# Mutating a nanobody against a DUF2922 domain-containing protein

The target, a bacterial DUF2922 domain-containing protein: MEKTLELIFTKSDGAKKTLSIADPREGLTLADAKTAADKIIAANVLTSGGLELTEFTEARIKTVTIDVLA

The starting nanobody, numbered sequentially along its chain: EVQLLESGGGLVQAGDSLRLSCAASGRTFIIYIVGWFRQAPGKEREFVAAINLLDGSTYYADSVKGRFTISRDNAKNTVYLQMNSLKPEDTAIYYCAAINIFRGPRPGTPAGYDYWGQGTQVTVSS

Folding the sequences together gives this model.
């Protein structure tokens, strides 16, 4: 099974931005993701001289399973 | 996606201080743990210190506590290792390494780190 953690943000222009992390550890919670997402938003305000991310909207695990026919 | 470059190594005398730098590339660096490891000739790579860039938590090997300090400058994407009261046994190649906080929160284990720098030599003469 292949798992990807997806963090979904809204940018200052209203568009969506997805940050993807491959092979996340087991047991991640929404609280873990939100704590990190809030800090990512705060750091982004400080790093580019302009806003890119304004809101964290969703965290999800995307799972892909491939069944090989024998 | 994360590239790491160490600098600041050199030849010093016992008792001297030296500051190593680990410069990182990558826009999402805040979500990483950055660690320093070292390897002396004929020995296993050993943990020195690590910092969680998200919350600022620091971790130290017992052999360096009180002498070494790890710090960060998030604006410069750089992590520092201040090494004071250096001893000949601190002689090694020092590597910085990084792991995403969502993949593995084991800062003292080299097998858990995804990205490694090329290393910088520190030599402490007696």
């Amino acid at each position: 099974m292949e798992k990807t953690l997806e963090l979904i943000f809204t940018k200052s222009d209203g568009a969506k931005k997805t940050l993807s992390i491959a092979d996340p550890r087991e047991g991640l919670t929404l609280a873990d993701a939100k704590t990190a997402a809030d800090k990512i938003i705060a750091a982004n305000v400080l790093t580019s001289g302009g806003l890119e991310l304004t809101e964290f909207t969703e965290a999800r695990i995307k799972t892909v399973t491939i069944d090989v026919l024998a | 996606e994360v590239q790491l470059l160490e600098s600041g190594g050199g030849l010093v005398q016992a008792g001297d201080s030296l500051r190593l730098s680990c410069a990182a590339s990558g826009r999402t660096f805040i979500i990483y743990i950055v660690g320093w490891f070292r390897q002396a000739p004929g020995k296993e790579r050993e943990f020195v210190a690590a910092i969680n860039l998200l919350d600022g938590s620091t971790y130290y090997a017992d052999s360096v506590k009180g002498r070494f300090t790890i710090s960060r400058d998030n604006a410069k994407n750089t992590v520092y290792l201040q090494m004071n009261s250096l001893k000949p046994e601190d002689t090694a190649i020092y590597y910085c390494a990084a792991i995403n906080i969502f993949r593995g929160p084991r800062p003292g284990t080299p097998a858990g780190y995804d990205y490694w720098g090329q290393g910088t030599q520190v030599t402490v003469s007696s």

All structures and changes in binding described here are computational predictions rather than experimental observations.

## I to L at position 31, L to Q at 54, D to R at 55

This triple mutant was inferior to the starting design by the score. Originally, the binder's I31 in CDR1 rested on the target's I40, while in CDR2, L54 lay against the helix at A36 and K39 and D55 grazed K39. The mutant had no reliable pose. Losing nonpolar packing or bringing a positive charge near K39 could have hurt, but the mutations could not be judged separately.

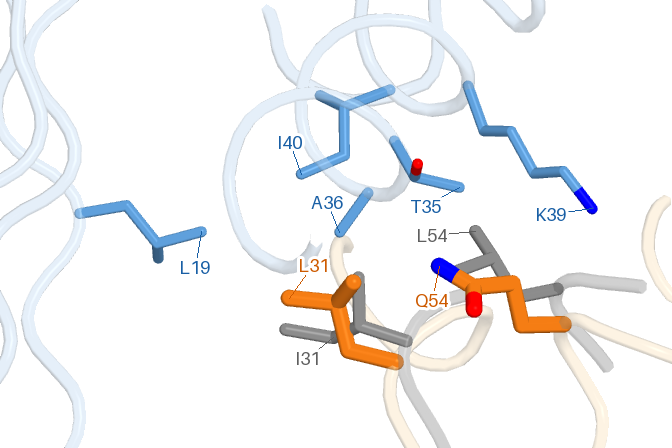
L to Q at 54 and I to L at 31 near target A36, K39 and I40, with old side chains gray, new ones orange and target residues blue. Each close-up shows one of several predicted models, with close polar atoms joined by dashes; the text goes by what most predictions agree on, which may be fewer bonds.

## F to E at position 102

The modelled interface deteriorated sharply with this mutation. The binder's F102, in CDR3, had nestled among the target's L5, L7, I21, L28, A33 and A36, and formed a backbone-to-backbone hydrogen bond with R25. Glutamate yielded no trustworthy placement, probably because burying a charge in such a greasy pocket means stripping away its water with little in return.

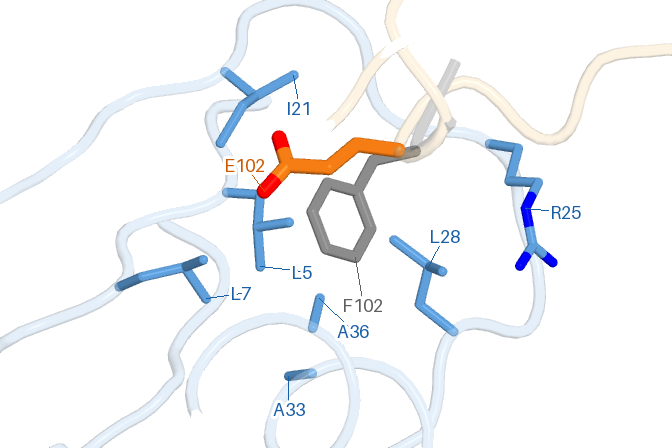
F to E at 102, overlaid on the earlier pose, among target L5, L7, I21 and L28.

## R to S at position 103

Serine here was expected to help, and this mutant became the running best. The binder's R103 had leaned on the target's I21 and D23, hydrogen-bonded to the backbone of A22 and D23, and made a salt bridge with D23. Serine only brushed D23 and R25. Elsewhere, the binder's L54 gained packing against target I40, while its P105 lost contact with R25.

The contacts did not readily explain the gain. An exposed salt bridge can be worth little, and a smaller side chain may have let the binder settle differently.

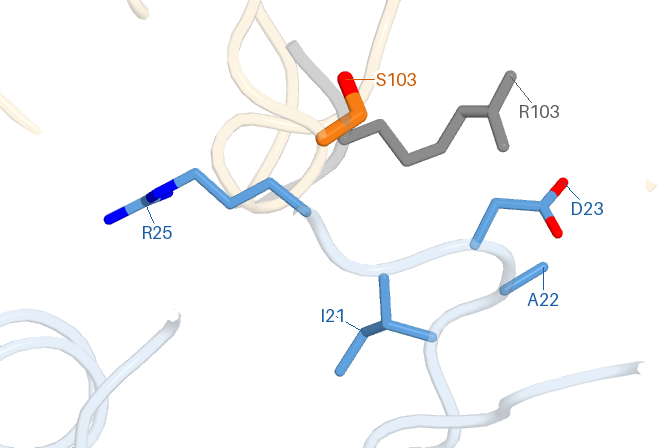
R to S at 103 beside target I21, A22, D23 and R25.

## R to Q at position 27, L to I at 54, G to P at 104

By the score, this combination was far inferior to the running best, and its pose was uncertain. The binder's R27 had made no lasting contact, L54 had covered target A36, K39 and I40, and G104 had just reached R25. Proline may have restricted a bend in CDR3, though the branched isoleucine could also have fitted the helix poorly.

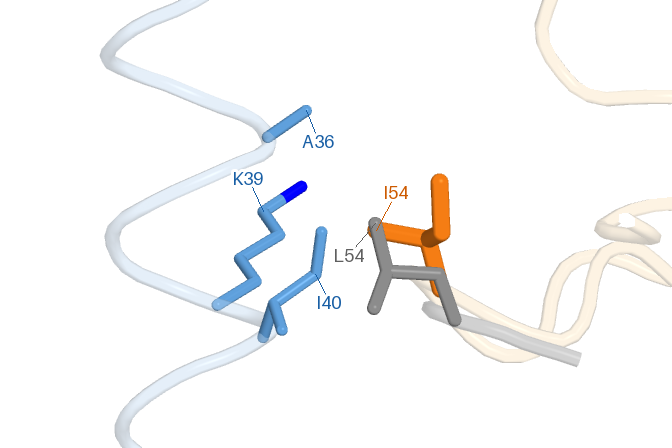
L to I at 54, overlaid on the earlier pose, near target A36, K39 and I40.

## N to H at position 100

The modelled interface was essentially unchanged, so this mutation was not kept. Like asparagine, histidine sat against the target's I21 and hydrogen-bonded to the backbone of A22. Both side chains can donate a hydrogen bond, which may have made them interchangeable. The binder's I101 gained a backbone hydrogen bond to target R25 without a clear benefit.

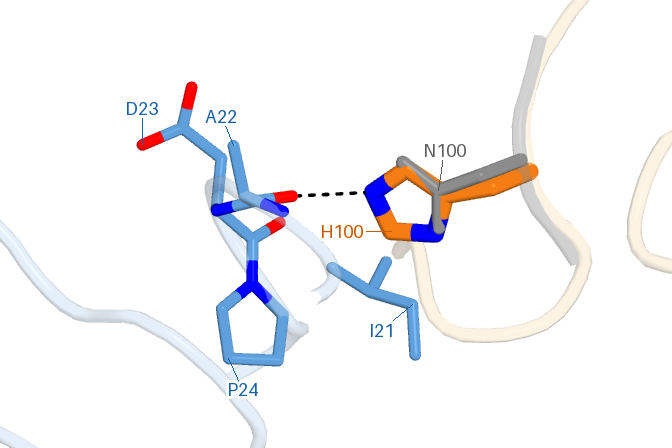
N to H at 100 alongside target I21, A22, D23 and P24.

## L to E at position 54, I to E at 101, G to N at 104

These mutations were expected to hurt badly, and no convincing pose emerged. The binder's L54 had packed against the target helix, I101 had lightly touched R25 and A36, and G104 had skimmed R25. Exchanging two hydrophobic side chains for charged ones was a plausible cause, though none of the changes was isolated.

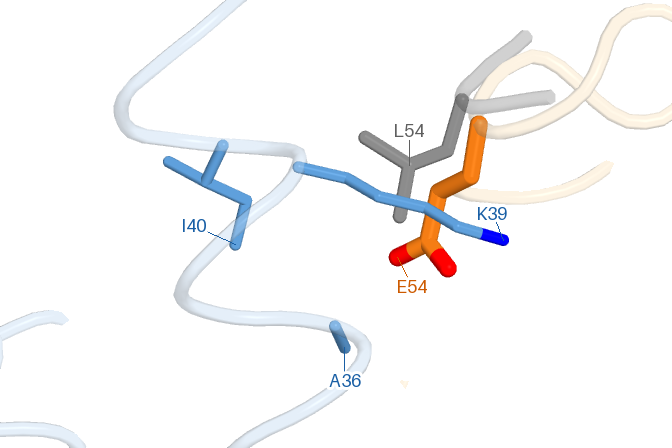
L to E at 54, overlaid on the earlier pose, by target A36, K39 and I40.

## L to D at position 54, S to R at 103, G to Y at 104

This mutant was about level by the score, leaving the running best in place. The binder's D54 traded packing for a salt bridge and a backbone hydrogen bond with target K39. R103 recovered its salt bridge to D23, and Y104 lay against P24 and R25, where glycine had offered little.

The binder's I30, I31 and I101 also gained contacts, but I31 lost target I21, and F102 lost both L7 and I21. Gains around the edge may have been offset by a looser fit in the pocket.

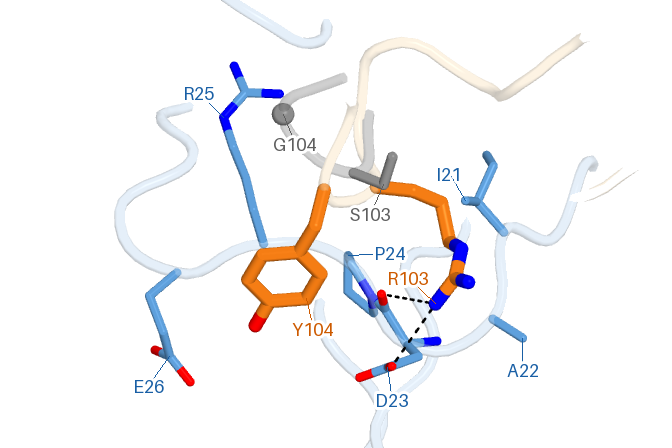
S to R at 103 and G to Y at 104 near target D23, P24 and R25.

## T to P at position 28, I to D at 30, F to K at 102

A large deterioration of the modelled interface followed, with no dependable pose. The binder's T28 had rested on target L19, and its I30 had grazed I40 and A43. Lysine at 102 swapped the pocket's aromatic ring for a charge, echoing the earlier glutamate, although the two CDR1 mutations may have added to the damage.

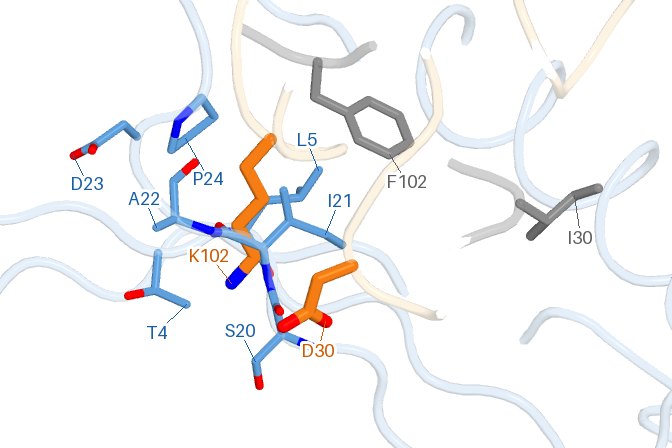
F to K at 102 and I to D at 30, overlaid on the earlier pose, with target L5, I21 and D23.

## R to T at position 27

Threonine was expected neither to help nor to hurt, and it was not carried forward. Neither side chain held a persistent contact with the target, which probably explained the indifference at this CDR1 position.

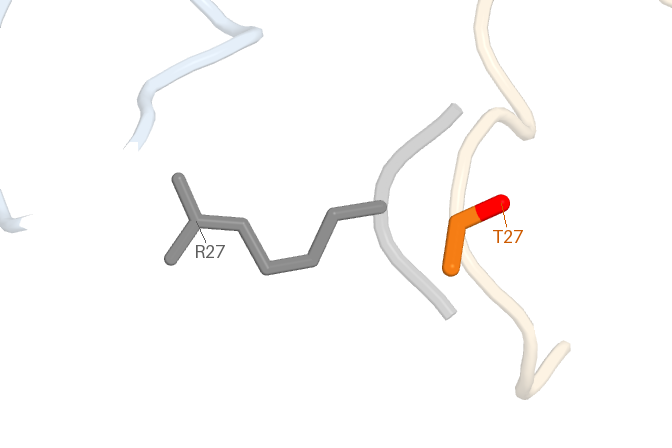
R to T at 27, with the old binder overlaid on the new pose and no target residue close enough to draw.

## F to W at position 102

Tryptophan was far inferior by the score. The binder's F102 had fitted among target L5, L7, I21, L28 and A36, whereas the mutant could not be placed with confidence. Being aromatic was apparently not enough: the larger double ring may have exceeded the space available.

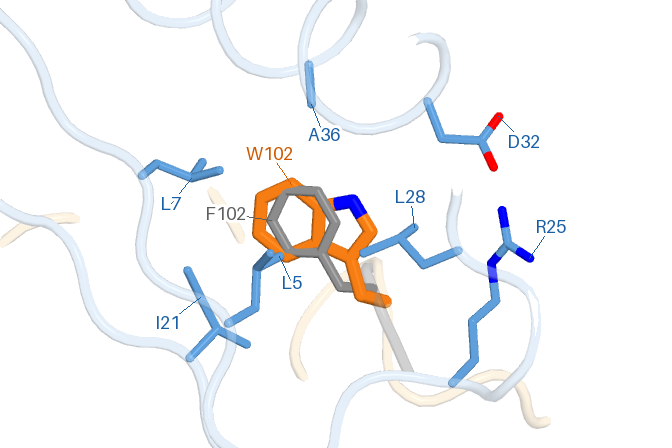
F to W at 102 amid target L5, L7, I21, L28 and A36.

## I to A at position 99, N to D at 100, S to R at 103

Together, these CDR3 mutations were expected to hurt severely, and the pose became unreliable. The binder's I99 had no regular target contact but may have supported the loop. Aspartate at 100 lacked the donor that asparagine could offer the backbone of target A22, while arginine reversed the earlier favorable change at 103. Any of the three could have contributed.

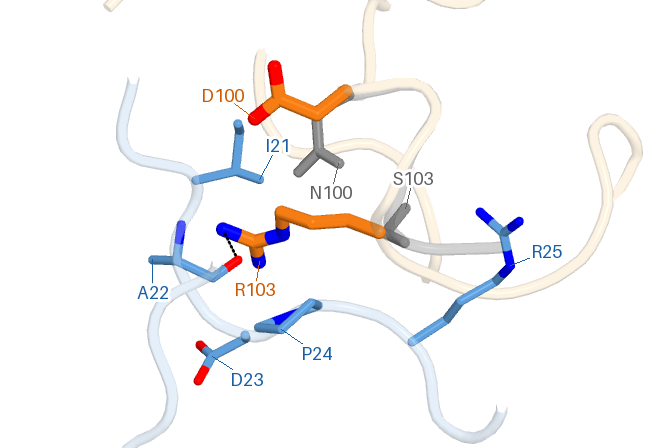
S to R at 103 and N to D at 100 near target I21, A22 and D23.

## N to H at position 100, G to N at 104, G to R at 108

The modelled interface improved, and all three mutations joined S103 in the new running best. The binder's H100 preserved the packing on target I21 and the hydrogen bond to A22. N104 packed against R25, which glycine had hardly reached, and position 108 still made no steady contact. In addition, the binder's I101 and S103 gained backbone hydrogen bonds to R25, and its I30 met target L46.

A closer fit around R25 was a plausible explanation. Histidine alone had been neutral, but the credit could not be assigned to either of the others.

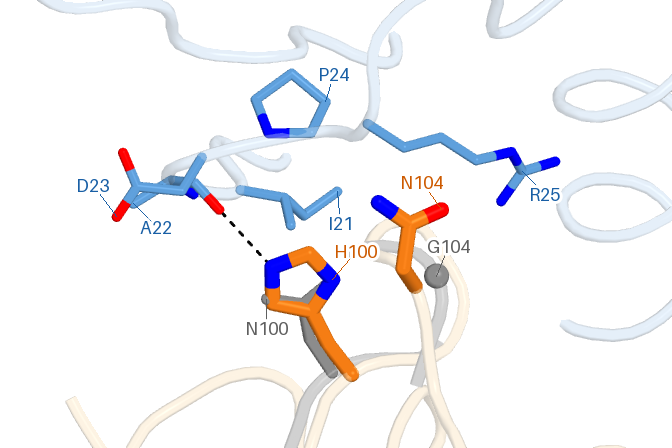
N to H at 100 and G to N at 104 along target I21 to R25.

## L to F at position 54, H to D at 100, S to R at 103

This mutant was far inferior by the score, and its pose shifted. The binder's F54 kept target A36 and K39, adding a backbone hydrogen bond to the latter, but lost I40. D100 stayed on I21 without the bond to A22, and R103 engaged D23 where serine had bonded to R25. The binder's I30 also left target V45 and L46. These scattered losses apparently outweighed any relief from its R27 moving away from the like-charged target K17.

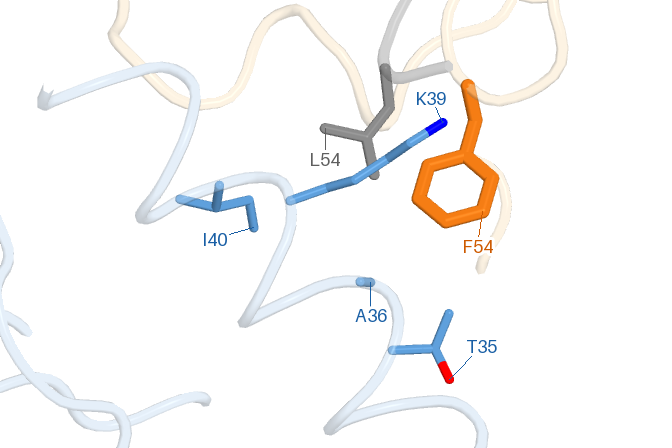
L to F at 54 beside target T35, A36, K39 and I40.

## D to A at position 55

With alanine here, the modelled interface deteriorated greatly and no credible pose remained. The binder's D55 had made only glancing contact with target K39, too little to explain the result. Its negative charge may have attracted that lysine from a distance, or the side chain may have helped shape CDR2.

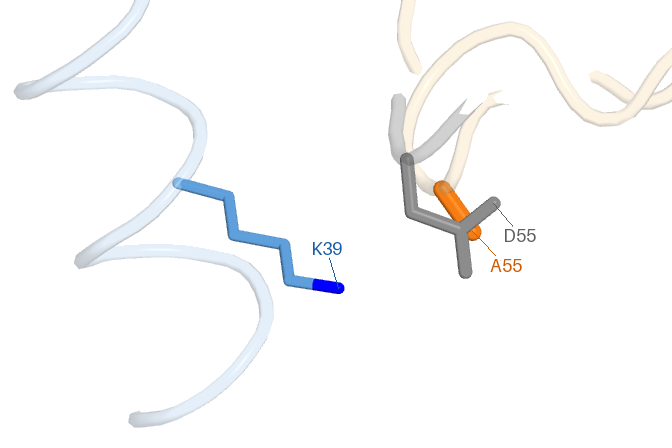
D to A at 55 near target K39.

## I to R at position 31, L to Q at 54, F to Y at 102

This trio was expected to do substantial harm, and it left the binder's placement unresolved. The binder's I31 had spanned target I21 and I40, L54 had covered the helix, and F102 had filled the pocket. Each replacement brought a charged or polar group to a largely nonpolar contact, so the cost may have been shared.

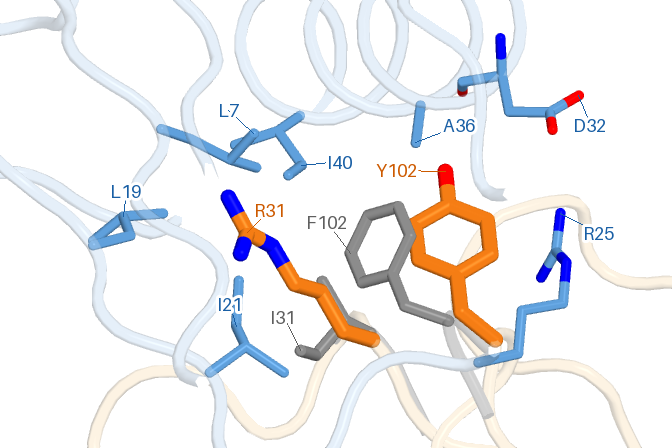
F to Y at 102 and I to R at 31, overlaid on the earlier pose, among target L7, I21, A36 and I40.

## R to D at position 27, H to E at 100, N to Y at 104

The score put this mutant far below the running best, with no reliable pose. Aspartate might have relieved the repulsion between the binder's R27 and target K17. However, glutamate could not donate H100's hydrogen bond to target A22, and tyrosine replaced the asparagine resting on R25. Y104 had been tolerated in another combination, which cast some suspicion on E100.

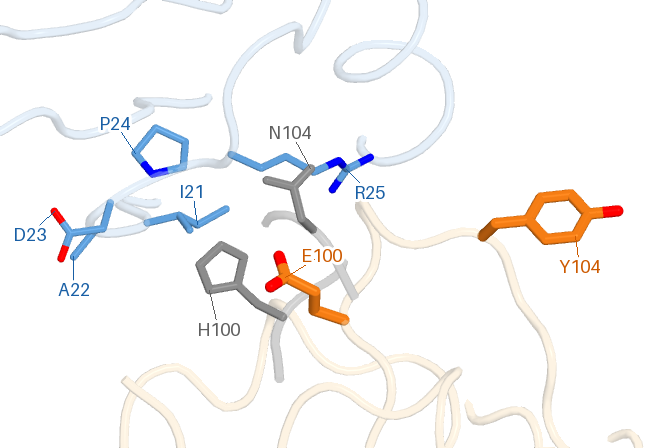
H to E at 100 and N to Y at 104 near target A22, D23 and R25.

## I to Y at position 31, D to N at 55, I to L at 101

Here the modelled interface deteriorated heavily, and the pose was again doubtful. Tyrosine may have crowded the binder's I31 site against target I21 and I40, while asparagine removed the charge near K39. The binder's I101 had bonded to R25 through the backbone, an interaction leucine could in principle have kept. No single cause could be identified.

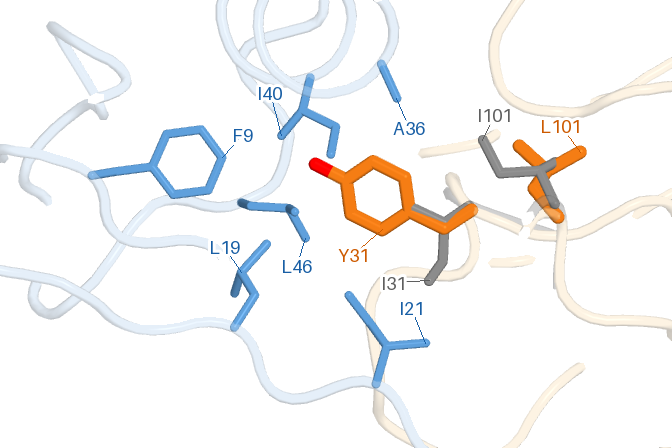
I to Y at 31 and I to L at 101, overlaid on the earlier pose, near target I21, A36 and I40.

## H to D at position 100

Aspartate alone was expected to hurt, and the running best stood. Histidine's packing on target I21 and hydrogen bond to A22 dwindled to faint contacts, and the binder's N104 lost its packing on R25. The missing donor, perhaps with repulsion from target D23, offered an explanation consistent with every acidic replacement tried here.

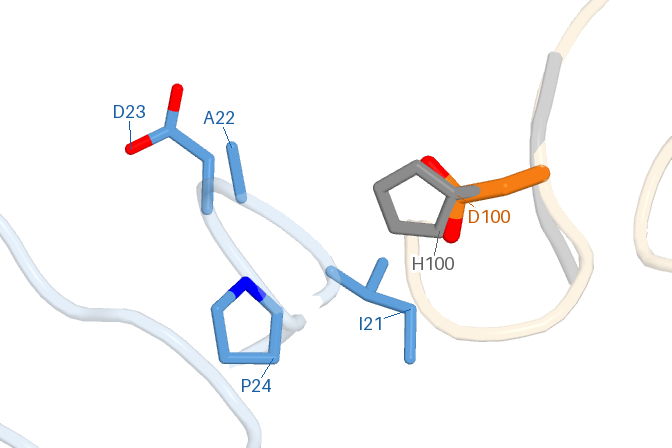
H to D at 100 next to target I21, A22, D23 and P24.

## The final design

The best design carried N to H at position 100, R to S at 103, G to N at 104 and G to R at 108, all in CDR3. It was far superior to the start by the score, although confidence in its predicted interface was only moderate.

Its sequence: EVQLLESGGGLVQAGDSLRLSCAASGRTFIIYIVGWFRQAPGKEREFVAAINLLDGSTYYADSVKGRFTISRDNAKNTVYLQMNSLKPEDTAIYYCAAIHIFSNPRPRTPAGYDYWGQGTQVTVSS

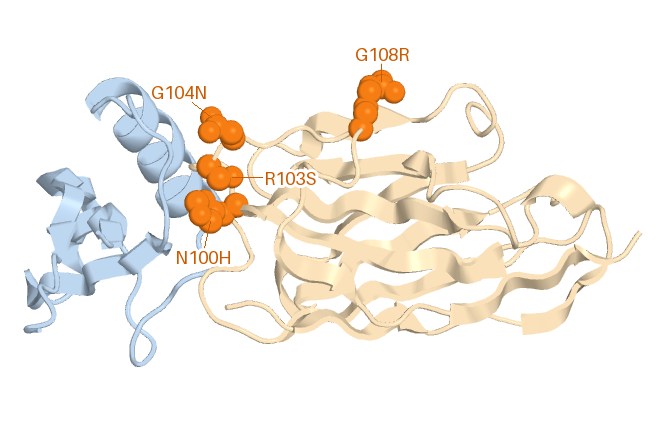
The final complex, with the target pale blue, the binder pale orange and the side chains that differ from the start as orange spheres.

## What this target wants from a binder

The predictions favored phenylalanine at binder position 102, in the pocket formed by target L5, L7, I21, L28 and A36. Charged or larger replacements fared badly. Position 100 suited a hydrogen-bond donor, asparagine or histidine, facing the backbone of target A22, and acids there were best avoided. Small serine was preferred to arginine at 103, and the best model gathered binder residues 101 to 104 around target R25, largely through backbone hydrogen bonds.

Outside CDR3, the best model kept aliphatic side chains on nonpolar patches: binder I30 on target V45 and L46, I31 on I21 and I40, and L54 on the helix. These were changed only in combinations, and aspartate at 54 was tolerated once. The predictions also favored keeping the binder's D55 near target K39 despite its slight contact, while position 27 accepted either arginine or threonine.